The target was a YegP family protein from Planctomycetaceae.

Target sequence: MMFYVYRDEDGYWRWRLVTASNQVLAQSPRAYHQKDDCRAVIQLVRNCGIARVHEIPVQMPLEQVPGNQVVKASL

Starting minibinder: MSAEILKAAIEDLYIVLTELAKKYGLSEELVEKAARNAAKELAKGGDEETLRKVLSEFASVFRKFIEEAEKKE

Backbone model:
Amino acid sequence: MMFYVYRDEDGYWRWRLVTASNQVLAQSPRAYHQKDDCRAVIQLVRNCGIARVHEIPVQMPLEQVPGNQVVKASL
Amino acid sequence: MSAEILKAAIEDLYIVLTELAKKYGLSEELVEKAARNAAKELAKGGDEETLRKVLSEFASVFRKFIEEAEKKE
Repeated sequence: MMFYVYRDEDGYWRWRLVTASNQVLAQSPRAYHQKDDCRAVIQLVRNCGIARVHEIPVQMPLEQVPGNQVVKASL
Repeated sequence: MSAEILKAAIEDLYIVLTELAKKYGLSEELVEKAARNAAKELAKGGDEETLRKVLSEFASVFRKFIEEAEKKE
């Protein structure tokens, strides 16, 4: 299980907590102008050893950020 | 870390915990109890020590809820 810190399409900071099965367990309730505001809650939870933090490069397309809920066609 | 950042984190954790409790059928009462205690502590002046104490309580609830929700996944 991992926190992902990333920039949204509008350039604001967000986070997602994603399970190993790529399901979003929790996510930031707001978009943050500054990365540090986004990280505050994660830093406190991280000290409890629940999950690791992965900060997504700003160049990465949002579709590649884990927890993206793209509908897959059934085969 | 500034008091404003700590206050924002408290507000965000309250929202996250409430949504998590609803989604997985966890204790919303525990969230509201922590929120009432936070309101009492913040009314005393909201210094950094008090804000960190409140955040620590919310973070403990969050850890518990994450563990419970993961079992239901």

Every structure and binding effect described here was computed, and none was measured in an experiment.

The first variant made the binder substitution V16→L, and it was predicted to bind worse than the starting design, our initial reference. In helix 1, valine had rested against the target's W15 and P29. With leucine, the binder could not be placed reliably, perhaps because the larger side chain did not fit.

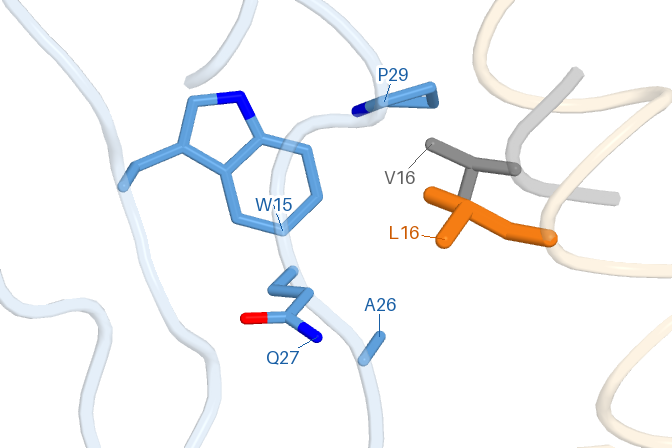
V16→L near target W15 and P29, with the old side chain in gray, the new one in orange and target residues in blue. These views use one predicted model apiece and draw its polar contacts as dashes; the discussion ignores those that don't recur across predictions.

Going smaller at the same position, V16→A also came out behind in the prediction, again with no dependable binding pose. Taken together, the two variants suggested that the space beside target W15 and P29 suited the size and branched shape of valine, which stayed.

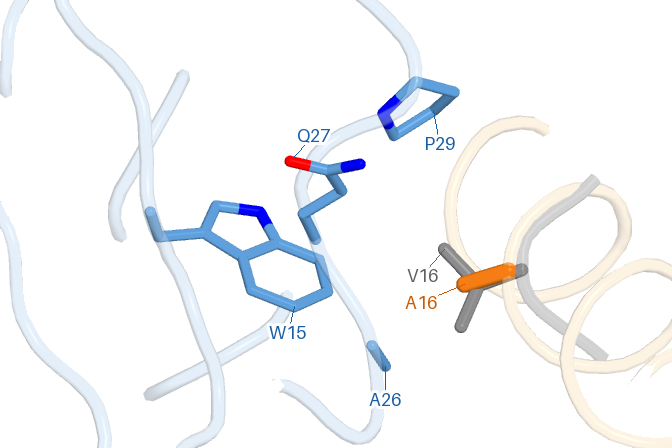
V16→A beside target W15, A26, Q27 and P29.

Next came E4→R together with E73→Q, and predicted affinity rose. In helix 1, E4 had lacked a steady partner, whereas arginine formed a salt bridge with target D37. At the binder's tail, E73 had packed against target Q23, while glutamine only grazed that residue and its neighbors. Binder I5 also gained contact with target A40. The new charge pair was a plausible cause, but this variant could not separate the substitutions. Both entered the reference.

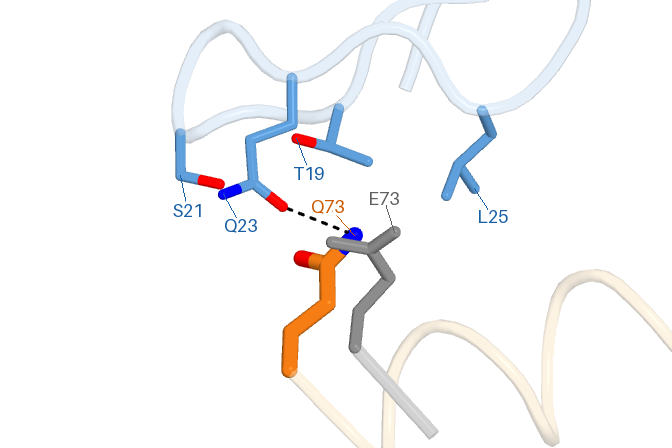
E73→Q among target T19, S21, Q23 and L25.

In helix 3, L55→M left predicted binding about the same. Both side chains lay against target L44, so either hydrophobic residue seemed to serve. Contacts along binder helix 1 were both gained and lost, and the reference kept leucine.

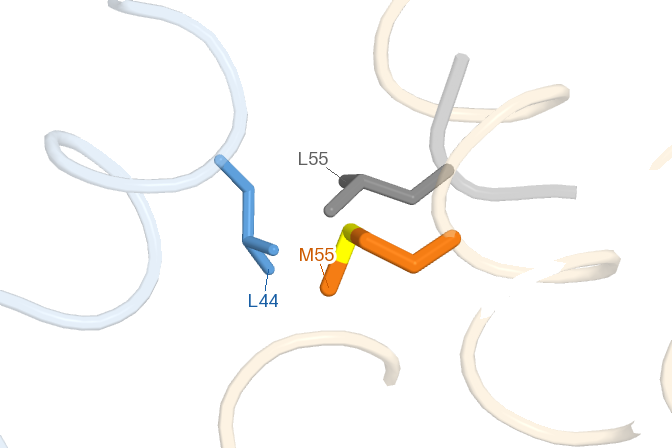
L55→M next to target L44.

The calculation disfavored I5→F in helix 1. Isoleucine had covered D37 and A40 on the target's helix, but phenylalanine kept only D37, and binder M1 and L6 lost contact with target L44. The bulky ring may have kept the helices from sitting closely together.

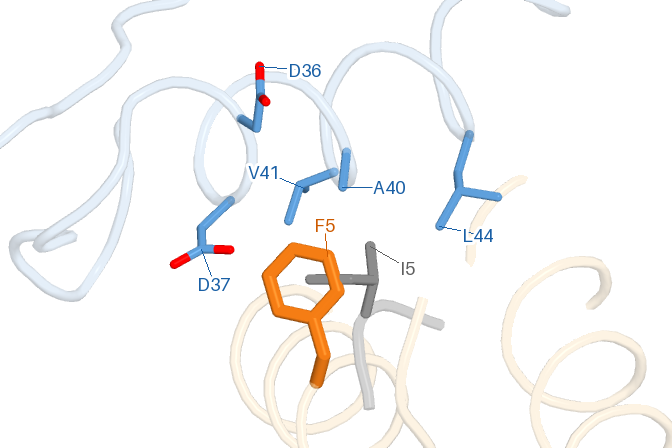
I5→F facing target D37, A40 and L44.

A variant combining R63→E and I66→N in helix 3 was predicted to bind far worse. R63 had packed against target C48 and hydrogen-bonded to its backbone, while I66 had nestled against target M1, L17 and L25. No trustworthy pose remained. Putting a polar amide on that hydrophobic patch was probably costly, though the charge reversal could also have contributed.

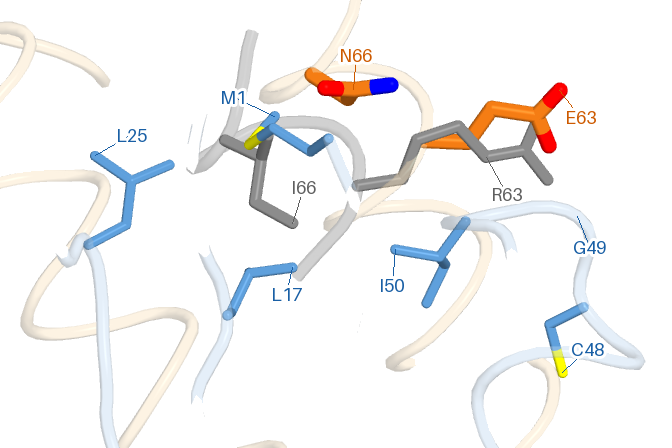
R63→E and I66→N with target M1, L17, L25, C48 and I50.

With A59→S, the design came out ahead in the prediction and became the reference. This helix 3 alanine had touched target C48, and serine instead made a hydrogen bond to the backbone of target L44. The hydroxyl likely helped by supplying a polar partner while adding little bulk.

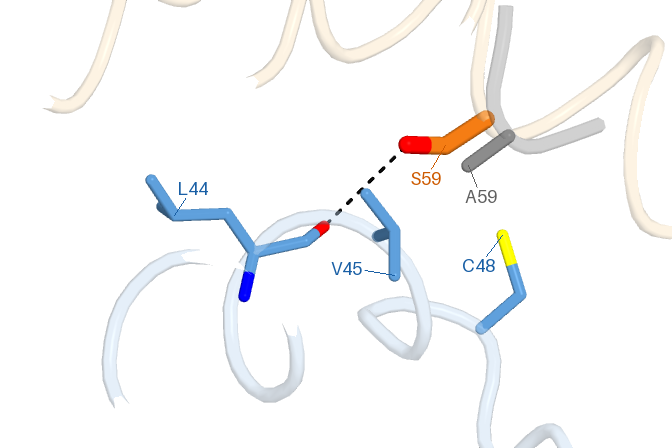
A59→S near target L44, V45 and C48.

Late in helix 1, K23→I was predicted to diminish binding. Lysine had only brushed target V24, and isoleucine found no lasting contact. So small a change in contacts did little to explain the result.

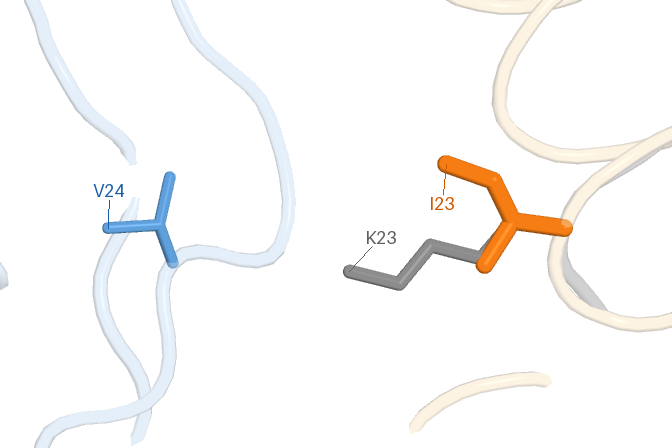
K23→I beside target V24.

When L6→K and D12→R were introduced together in helix 1, predicted affinity fell sharply. L6 had leaned on target L44. D12 had packed against target P29 and R30, forming a salt bridge with R30 and a hydrogen bond with Y32. The variant had no convincing bound arrangement. Either a charge against the target's leucine or repulsion between two arginines could have been responsible.

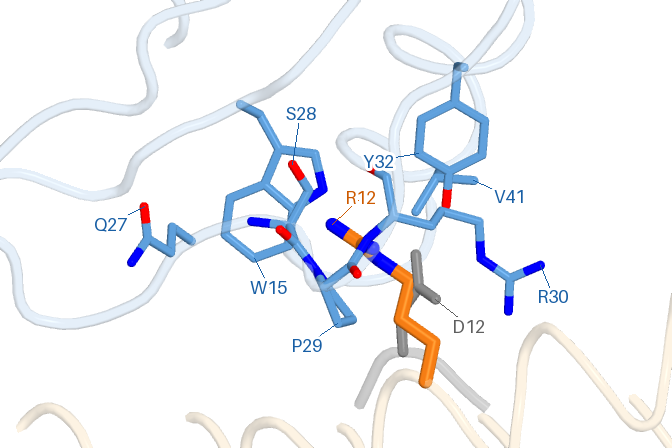
D12→R, laid onto the earlier design's pose, near target P29, R30 and Y32.

Back in helix 3, R63→K made no appreciable difference to the prediction. Arginine had contacted target C48 and I50, while lysine retained only I50. Another long, positive side chain appeared to be enough, although the reference kept arginine.

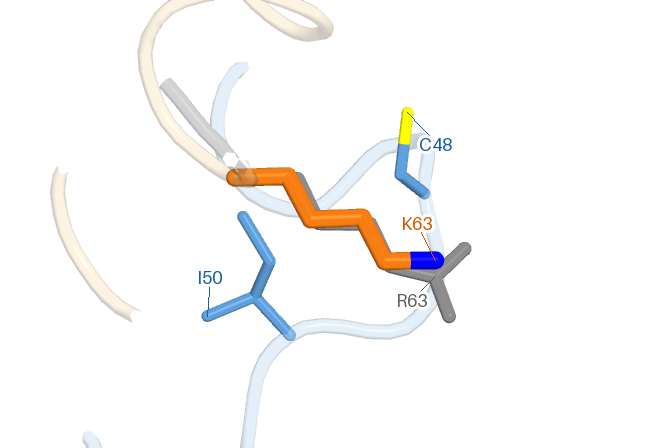
R63→K alongside target C48 and I50.

At the binder's tail, Q73→F was disfavored by the calculation. Phenylalanine preserved glutamine's contact with target Q23 and also reached L25, while binder F62 picked up target L17. The contacts did not account for the outcome, a reminder that extra packing need not improve a design.

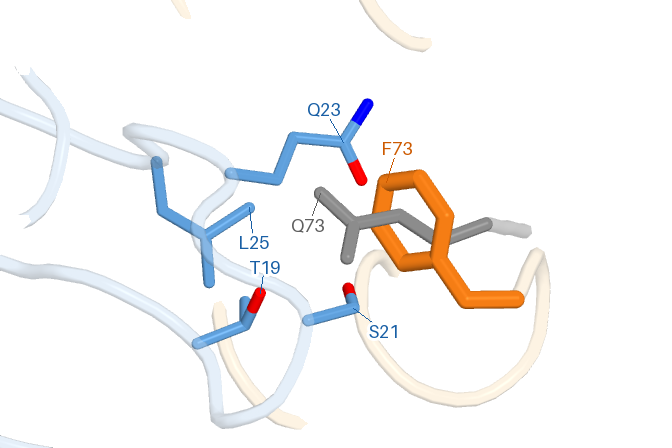
Q73→F near target Q23 and L25.

The substitution R4→K was predicted to bind worse. It preserved the positive charge, but arginine's salt bridge to target D37 disappeared and lysine found no steady partner. Arginine's longer reach and broad guanidinium group probably mattered, which supported a role for R4 in the earlier paired gain.

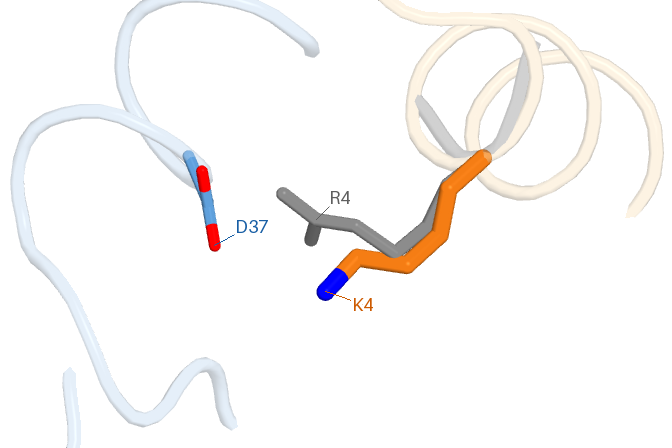
R4→K opposite target D37.

With R63→I, predicted affinity fell. Isoleucine kept the contact with target I50 and lost C48, just as the tolerated lysine had, so contacts alone did not distinguish them. The position may have preferred a long, flexible, positively charged side chain.

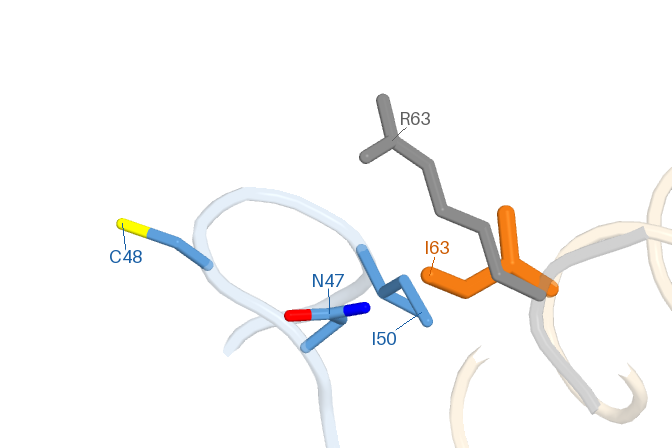
R63→I near target N47, C48 and I50.

Pairing A8→G in helix 1 with S60→G in helix 3 gave a prediction about level with the reference. Alanine had lightly touched target R30, Y32 and V41, and glycine skimmed only R30. Position 60 had no steady contact either way. Binder I5 lost its packing and E11 its salt bridge, while V16 gained target P29. Neither substitution was kept.

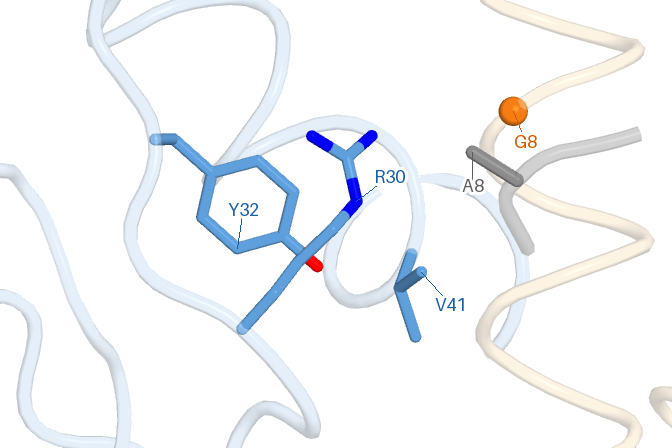
A8→G facing target R30, Y32 and V41.

The variant carrying A9→S and R52→K came out behind in the prediction. In helix 1, alanine's packing on target L44 gave way to glancing contacts, and in helix 3, lysine lost arginine's faint touch on the same residue. Binder I5 and E11 lost contacts, although D12, V16 and K23 gained some. A hydroxyl may have suited this hydrophobic surface poorly, but neither substitution was tested alone.

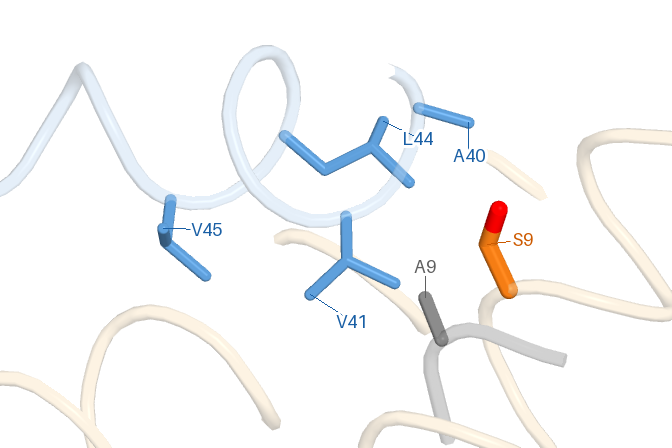
A9→S against target A40, V41, L44 and V45.

On its own, A8→M was predicted to boost binding. Where alanine had hardly reached the target, methionine packed against R30 and Y32, and binder A9 gained contact with target V41. The long, flexible side chain apparently filled space that alanine and glycine left open. This variant became the reference.

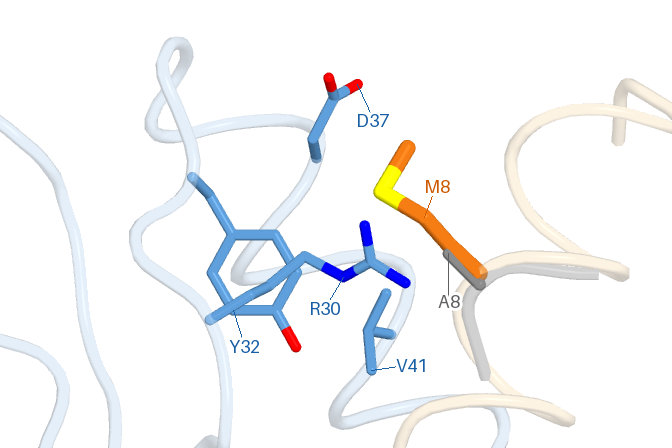
A8→M among target R30, Y32, D37 and V41.

For Y24→F in helix 1, predicted binding was essentially unchanged. Both rings rested on L25 in a target strand, suggesting that the hydroxyl added little. Tyrosine was retained.

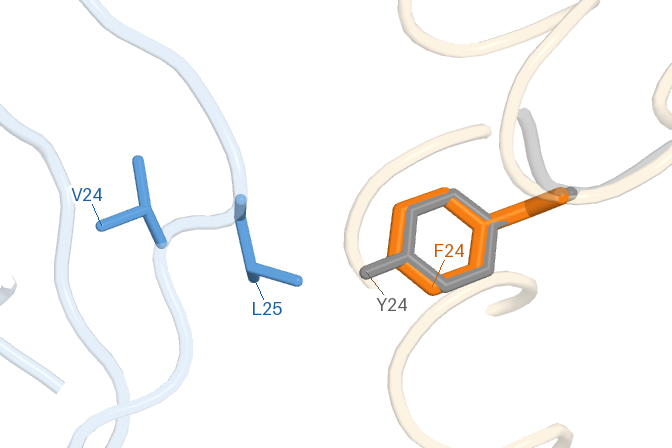
Y24→F beside target V24 and L25.

The calculation strongly disfavored D12→I. Aspartate had held a salt bridge with target R30 and a hydrogen bond with Y32. Isoleucine could offer neither, and the binder's placement became uncertain. Like the earlier variant with arginine here, this pointed to a need for the carboxylate.

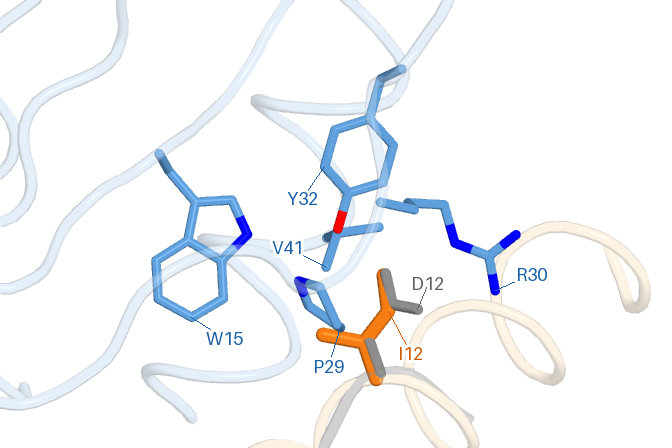
D12→I, overlaid on the earlier design's pose, with target P29, R30 and Y32.

In helix 3, F62→Y came out far behind in the prediction. Phenylalanine had sat among target A26, V45 and I50, and tyrosine kept only V45. Binder S59 lost its hydrogen bond and its contact with target N47, and R63 lost target I50, although binder L20 gained target L25. The hydroxyl probably fitted badly in this nonpolar pocket and unsettled the neighboring residues.

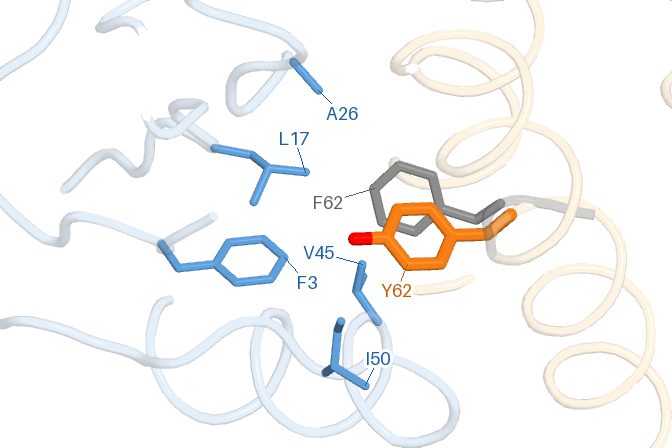
F62→Y surrounded by target F3, L17, A26, V45 and I50.

The best design overall carried E4→R, A8→M, A59→S and E73→Q. It was predicted to bind far better than the start, with a confidently modelled interface.

Final sequence: MSARILKMAIEDLYIVLTELAKKYGLSEELVEKAARNAAKELAKGGDEETLRKVLSEFSSVFRKFIEEAEKKQ

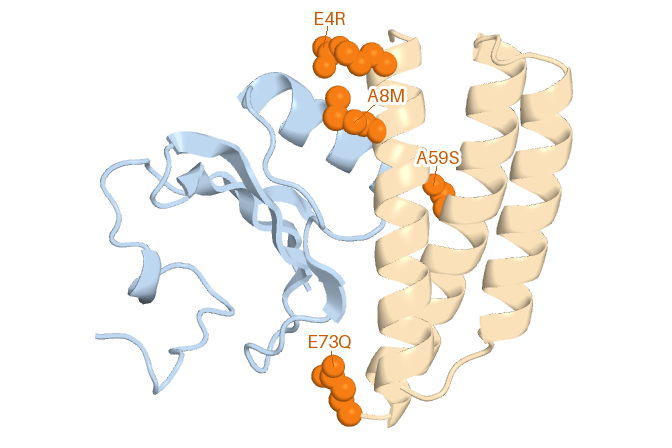
The final complex, with the target in pale blue, the binder in pale orange and side chains that differ from the start as orange spheres.

So what did this target want from a binder? Along helix 1, the predictions favored aspartate at 12 to meet target R30 and Y32, methionine at 8 to pack against the same pair, and arginine at 4 to reach target D37. They also favored modest nonpolar side chains, with binder I5 and probably A9 against the target's helix, and V16 against target W15.

Along helix 3, they favored phenylalanine at 62 in the nonpolar pocket, serine at 59 to bond with the target's backbone, and arginine or lysine at 63. Hydrophobic residues at binder positions 6 and 66 also looked valuable, though each was changed only as part of a pair. Positions 24 and 55 tolerated conservative swaps.

Above all, the predictions argued against removing the carboxylate at binder position 12 or adding a hydroxyl at 62. They also discouraged resizing V16, placing phenylalanine at 5 or 73, and replacing the long basic side chains at 23 or 63 with isoleucine.